Scientist: Which surface does the binder cover? The target is a gamma-tubulin complex component from Goodeidae.

Target sequence: MEKTYSLQRAHINAMPASSTEDLRINWPYLFTQCGIYAHFGLLTDVNVMQVLERSIEQCGRVIVEYFRTQSSHHDVQAIVSQGLDGDLTFHVVQLLMAHFGNQIHTLCKWMISIESHVICQSIQPTFQSGLAAFFAVFYVFNLQYQDEVSQTLEFIQRRFIGINPDRGSKATRGKVMSKRTGKVVQKRPATVNPHVATLLKKLLDFEWDFV

Starting binder: MLLAFSIKVNGKRFSILAESSKRGDKEVYVFLFLFPEDSEKDLLENLKEVYEEAKKEYERLRKKR

The predicted pose of the binder on its target:
Amino acid sequence: MEKTYSLQRAHINAMPASSTEDLRINWPYLFTQCGIYAHFGLLTDVNVMQVLERSIEQCGRVIVEYFRTQSSHHDVQAIVSQGLDGDLTFHVVQLLMAHFGNQIHTLCKWMISIESHVICQSIQPTFQSGLAAFFAVFYVFNLQYQDEVSQTLEFIQRRFIGINPDRGSKATRGKVMSKRTGKVVQKRPATVNPHVATLLKKLLDFEWDFV
Amino acid sequence: MLLAFSIKVNGKRFSILAESSKRGDKEVYVFLFLFPEDSEKDLLENLKEVYEEAKKEYERLRKKR
């Protein structure tokens, strides 16, 4: 991976964009769970699985307790009443999605596709590994959101992953990866979605009082 | 727009976390499929059909907003 990283980036970022099949033929390791994580790490200086796992371990139960005690949202309370039985990461994401107006149900295996092509499949099926891969794919394949960044993805990015348009990793301080071009550029202050900002603030205040 | 929904294809249920994106100038859909183990073969063997049904449902839901 590391030895051919620059060639991979040139191919992924080519104008006009190469097909997904051409990328698979030339870079087959990139189309694996481990390859996606490794490439994301080279691109962002972030271990996506490690930071997601650590964030859920540190704040996942507090987030669940926040939604249990502070939310009057009907869909949120329906998920809370089901109880935590199994995957804490999935439970947290279910709550976030319900808070932002969506619902999803637990199943045991995952696969990511782009343009009807398999990007990667679970080796050991946990929702956490699928979510990490899903997030990483947007950066690795230089994908751009068409509309506003989704509220759930923005929350995950800011709270769990730590990649922030206003703050980068050490290697990208004052710089961020452009989701449109996939290049590291000088960041400008991004407007945080008001609903995401509100939830982040409420969680911060709750976490302070919870300790 | 991030959407979550389910579809049925050939009697098998697939839960999907979906985002519409662009790669270059081309609109693409990124799907995270969630499914029981007994649906994996059907998903992989019929991926184009499953993808097109997922894309159709994504667009239907997106148009409601």

Colleague: It covers an exposed strand edge and the hydrophobic patch beside it. The binder's third strand pairs with the target's K109, M111 and S113, while its sheet lies over the target's I104, F134 and F138. Its helix runs along the paired strands. All the structures and binding effects here are computed, not measured.

Scientist: What does L34M+F35Y do in the binder's third strand?

Colleague: Predicted affinity is higher, and both changes carry forward. M34 keeps leucine's contacts with the target's I104 and F127 but trades L107 for T106. Y35 still lies against the target's K109, W110 and M111, and adds hydrogen bonds to the backbone of C108 and W110. A flexible methionine and an added hydroxyl may suit this partly polar edge, but neither change is tested alone.

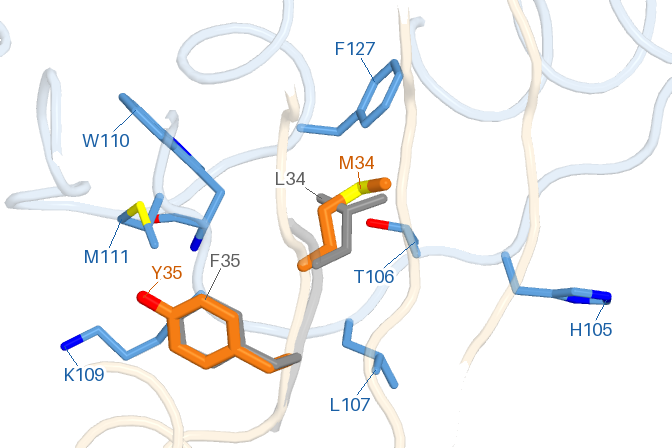
The binder's L34M+F35Y near the target's T106, K109, W110 and F127, with old side chains gray, new ones orange and target residues blue. Each close-up shows one of several predicted models, with close polar atoms joined by dashes; a bond that most other predictions lack is treated as absent in the text.

Scientist: And R13V+E40M, in the second strand and the helix?

Colleague: Predicted binding stays about the same, so neither is kept. Arginine or valine at 13 only grazes the target's L107. Methionine at 40 gives up glutamate's salt bridge to the target's K109 and hydrogen bond to Q121. Those bonds may be worth little, unless the two changes offset each other.

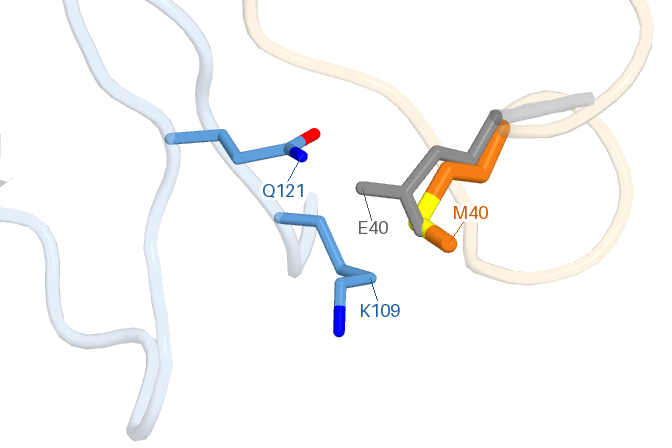
The binder's E40M with the target's K109 and Q121.

Scientist: What about E37S, at the start of the helix?

Colleague: Computed binding hardly moves. Serine still touches the target's K109 but cannot form glutamate's salt bridge. The binder's E40 also pairs with that lysine, which may make E37 dispensable.

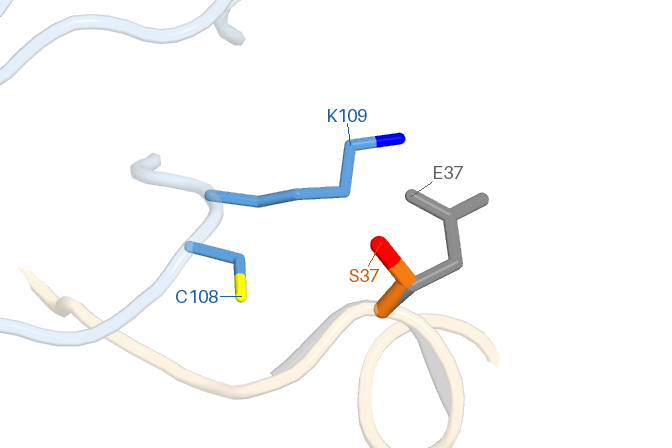
The binder's E37S with the target's C108 and K109.

Scientist: How does E27Y fare in the third strand?

Colleague: It leaves predicted affinity about level. Glutamate's hydrogen bond to the target's Q146 gives way to a ring resting against that residue, apparently an even trade.

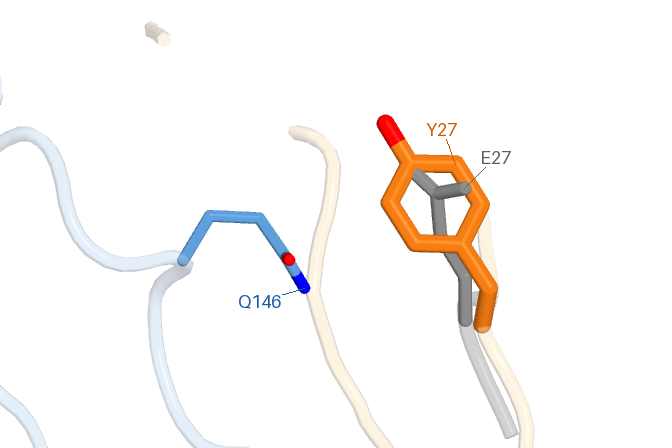
The binder's E27Y with the target's Q146.

Scientist: And K22I, in the second strand?

Colleague: That change is predicted to strengthen binding, and it joins the best design so far. The backbone hydrogen bond to the target's Q144 remains, and isoleucine adds side-chain contact with Q144 and Q146. A branched hydrophobic residue favors strand geometry and probably fits the carbon portions of those glutamines better than a mobile, charged lysine.

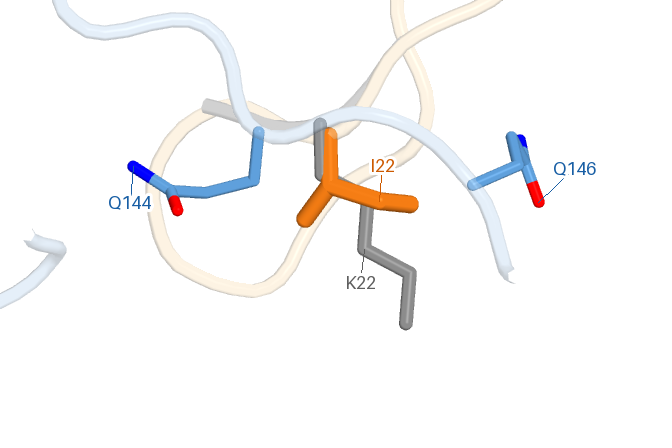
The binder's K22I with the target's Q144 and Q146.

Scientist: What happens with L32F, in the middle of the third strand?

Colleague: The modelled interaction is about as strong as before. Leucine sits among the target's W110, I112, G130 and F134. Phenylalanine reaches the target's F127 and L131 but loses I112, so the pocket seems to accept a ring without rewarding it.

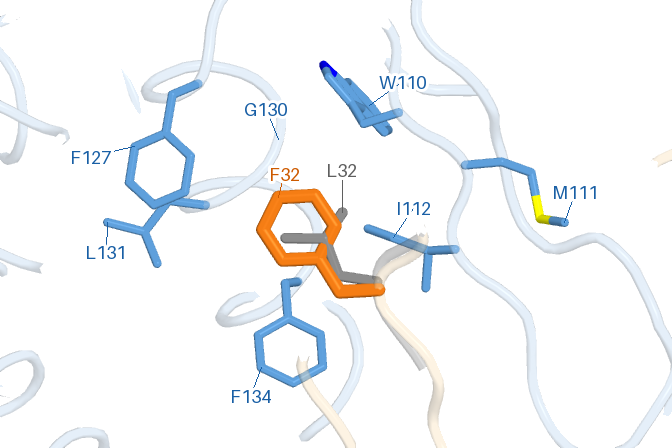
The binder's L32F with the target's W110, I112, F127, L131 and F134.

Scientist: What does A4G do in the first strand?

Colleague: Computed binding goes up, so the glycine is kept. Alanine touches the target's M97 and I104 and makes a backbone hydrogen bond to N102, whereas glycine only brushes M97, N102 and Q103. The contacts don't explain the gain. Removing the methyl group might let the surrounding sheet settle better.

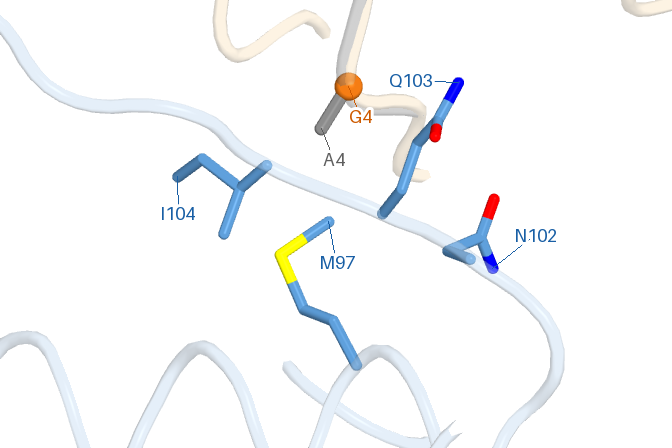
The binder's A4G with the target's M97, N102, Q103 and I104.

Scientist: How about S15V+I22K, both in the second strand?

Colleague: Predicted binding is weaker, and the pair is dropped. Valine lies against the target's H105 and L107 but lacks serine's hydrogen bond to the H105 backbone. Lysine keeps the backbone bond to the target's Q144 while losing the contacts isoleucine now has with Q146, V176 and V184. That fits the earlier result at position 22, though the valine could contribute too.

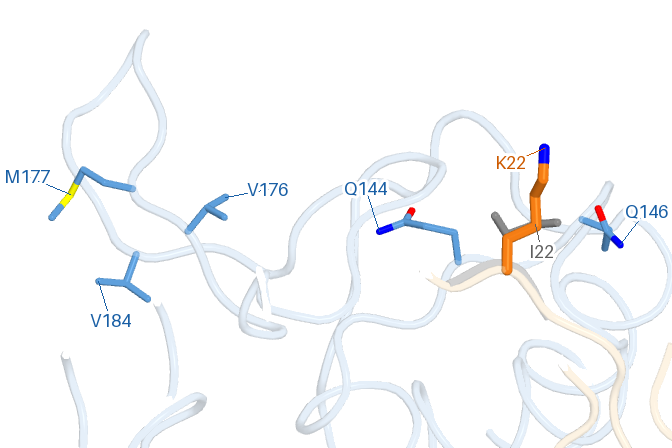
The binder's I22K with the target's Q144, Q146, V176 and V184.

Scientist: And Y29F, in the third strand?

Colleague: There is no real shift in predicted affinity. Tyrosine only skims the target's S113, I114 and E115. With phenylalanine, the backbone hydrogen-bonds to the target's E115, while the binder's V30 loses touch with the target's I114. The hydroxyl appears unnecessary.

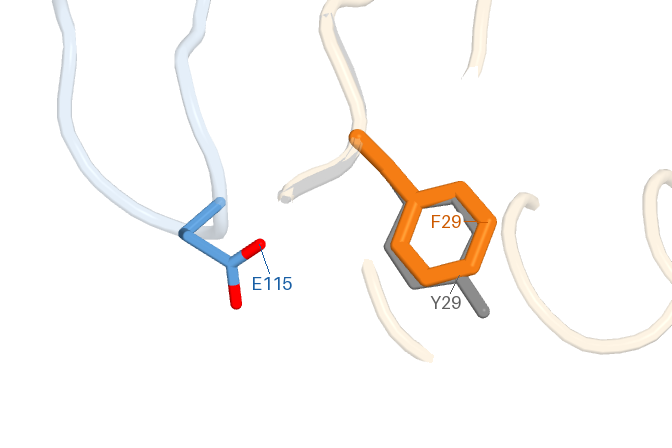
The binder's Y29F with the target's E115.

Scientist: What comes of L44E, in the helix?

Colleague: Computed binding holds steady. Leucine rests against the target's Q121, and glutamate hydrogen-bonds to it instead. A glutamine can offer either kind of contact, which may explain the tolerance.

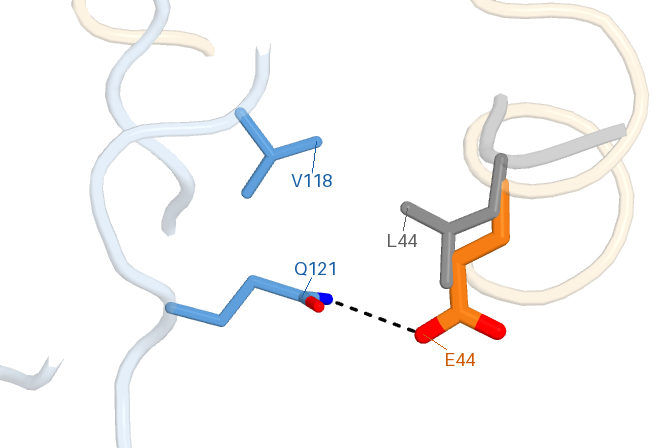
The binder's L44E with the target's V118 and Q121.

Scientist: What about S20W, in the second strand?

Colleague: This mutant is predicted to bind about as well as the best design so far. Serine's hydrogen bond to the target's Q146 is replaced by a backbone bond and contact with the tryptophan. The binder's R23 gains a salt bridge to the target's E115, while the binder's E27 loses its bond to Q146. The gains and losses may cancel.

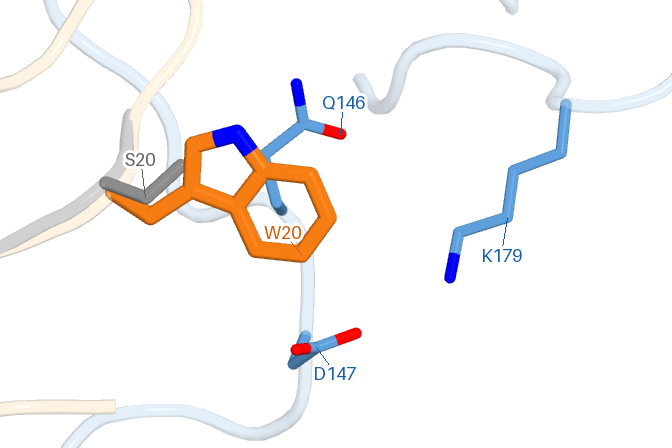
The binder's S20W with the target's Q146, D147 and K179.

Scientist: And Y29E, back in the third strand?

Colleague: The modelled interaction gets weaker, so tyrosine stays. Glutamate makes a backbone bond to the target's E115, as phenylalanine does, so that bond cannot account for the difference. The binder's V28 and V30 both lose contact with the target's I114. Perhaps an aromatic ring supports this stretch of strand, or a negative charge is unwelcome near the target's E115.

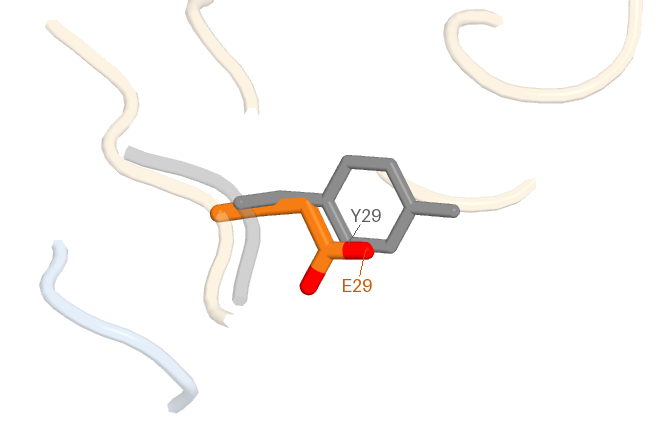
The binder's Y29E, with no target residue close enough to be drawn.

Scientist: What does D25S do, in the loop before that strand?

Colleague: Predicted affinity is essentially unchanged. Aspartate only just reaches the target's V184, and serine has no lasting contact, so there seems little at stake here.

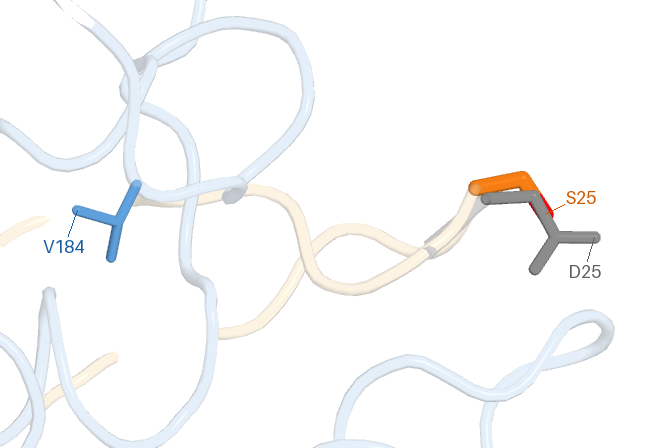
The binder's D25S with the target's V184.

Scientist: How does L44M fare in the helix?

Colleague: Predicted binding is much the same. The side chain moves from the target's Q121 to M111, while the binder's L47 loses its own contact with M111. One hydrophobic contact may simply replace another.

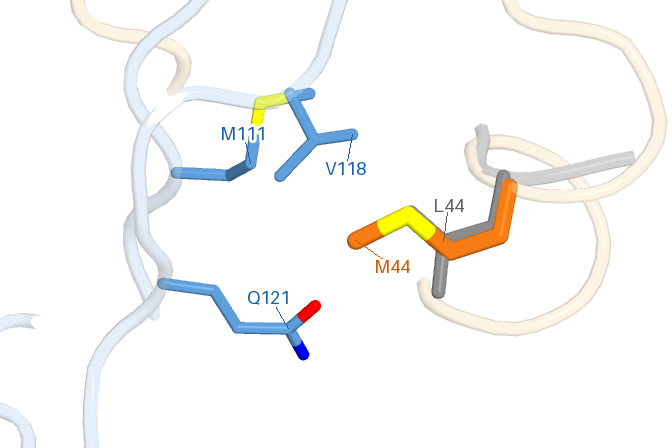
The binder's L44M with the target's M111, V118 and Q121.

Scientist: And L32M, in the third strand?

Colleague: It makes little difference to computed binding. Methionine meets the same target residues as leucine: W110, I112, G130 and F134. Together with the phenylalanine mutant, that suggests the pocket accommodates several hydrophobic shapes.

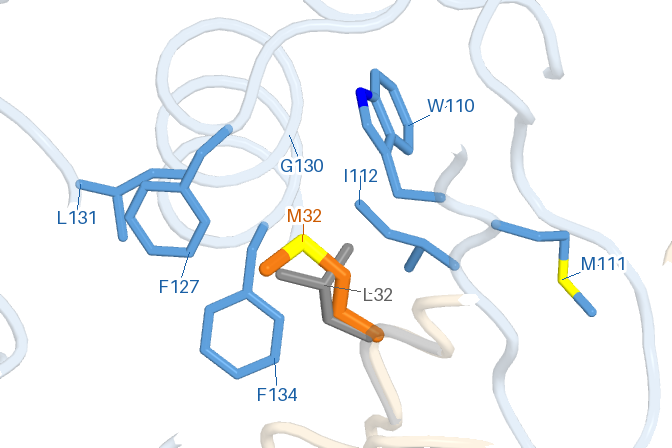
The binder's L32M with the target's W110, I112, G130 and F134.

Scientist: What about Y51Q, further along the helix?

Colleague: The modelled interaction keeps about the same strength. Tyrosine lies against the target's E115 and S116. Glutamine still touches S116 and hydrogen-bonds to its backbone and to the target's S113. On this polar surface, those bonds seem to make up for the lost ring.

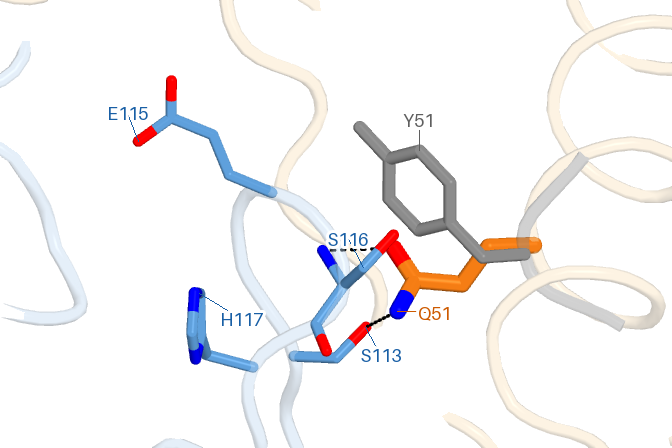
The binder's Y51Q with the target's S113, E115 and S116.

Scientist: Which design comes out best overall?

Colleague: The one carrying A4G+K22I+L34M+F35Y. Its predicted binding is far stronger than the starting design's, and its interface is modelled with confidence.

Final binder: MLLGFSIKVNGKRFSILAESSIRGDKEVYVFLFMYPEDSEKDLLENLKEVYEEAKKEYERLRKKR

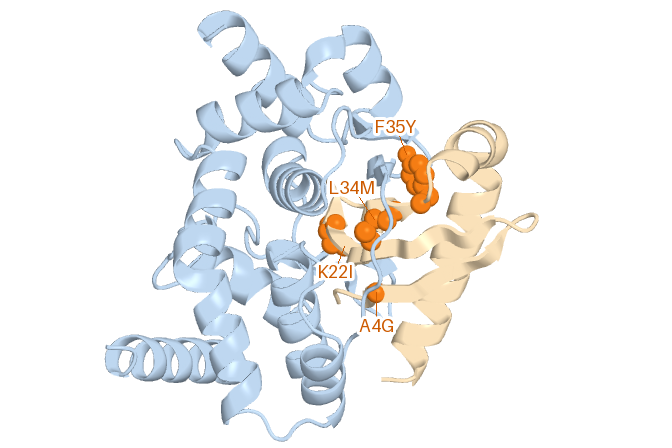
The whole final complex, with the target pale blue, the binder pale orange and side chains that differ from the start as orange spheres.

Scientist: So what does this target want from a binder?

Colleague: The predictions favor a strand whose positions 31, 33 and 35 pair with the backbone of the target's S113, M111 and K109. Hydrophobic side chains at binder positions 2, 17, 30 and 32 cover the patch around the target's F134, though only 32 is varied, and there leucine, methionine and phenylalanine all serve. The favored choices are isoleucine at 22 against the target's Q146, V176 and V184, glycine at 4, and methionine at 34 together with tyrosine at 35.

Binder positions 20, 25, 27, 37, 44 and 51 tolerate the alternatives tried, so added bulk or hydrogen bonds there bring no clear predicted gain. The predictions favor keeping an aromatic residue at 29, and avoiding glutamate there and lysine at 22. Serine at 15 is the safer choice, since valine appears only in a mutant with weaker predicted binding.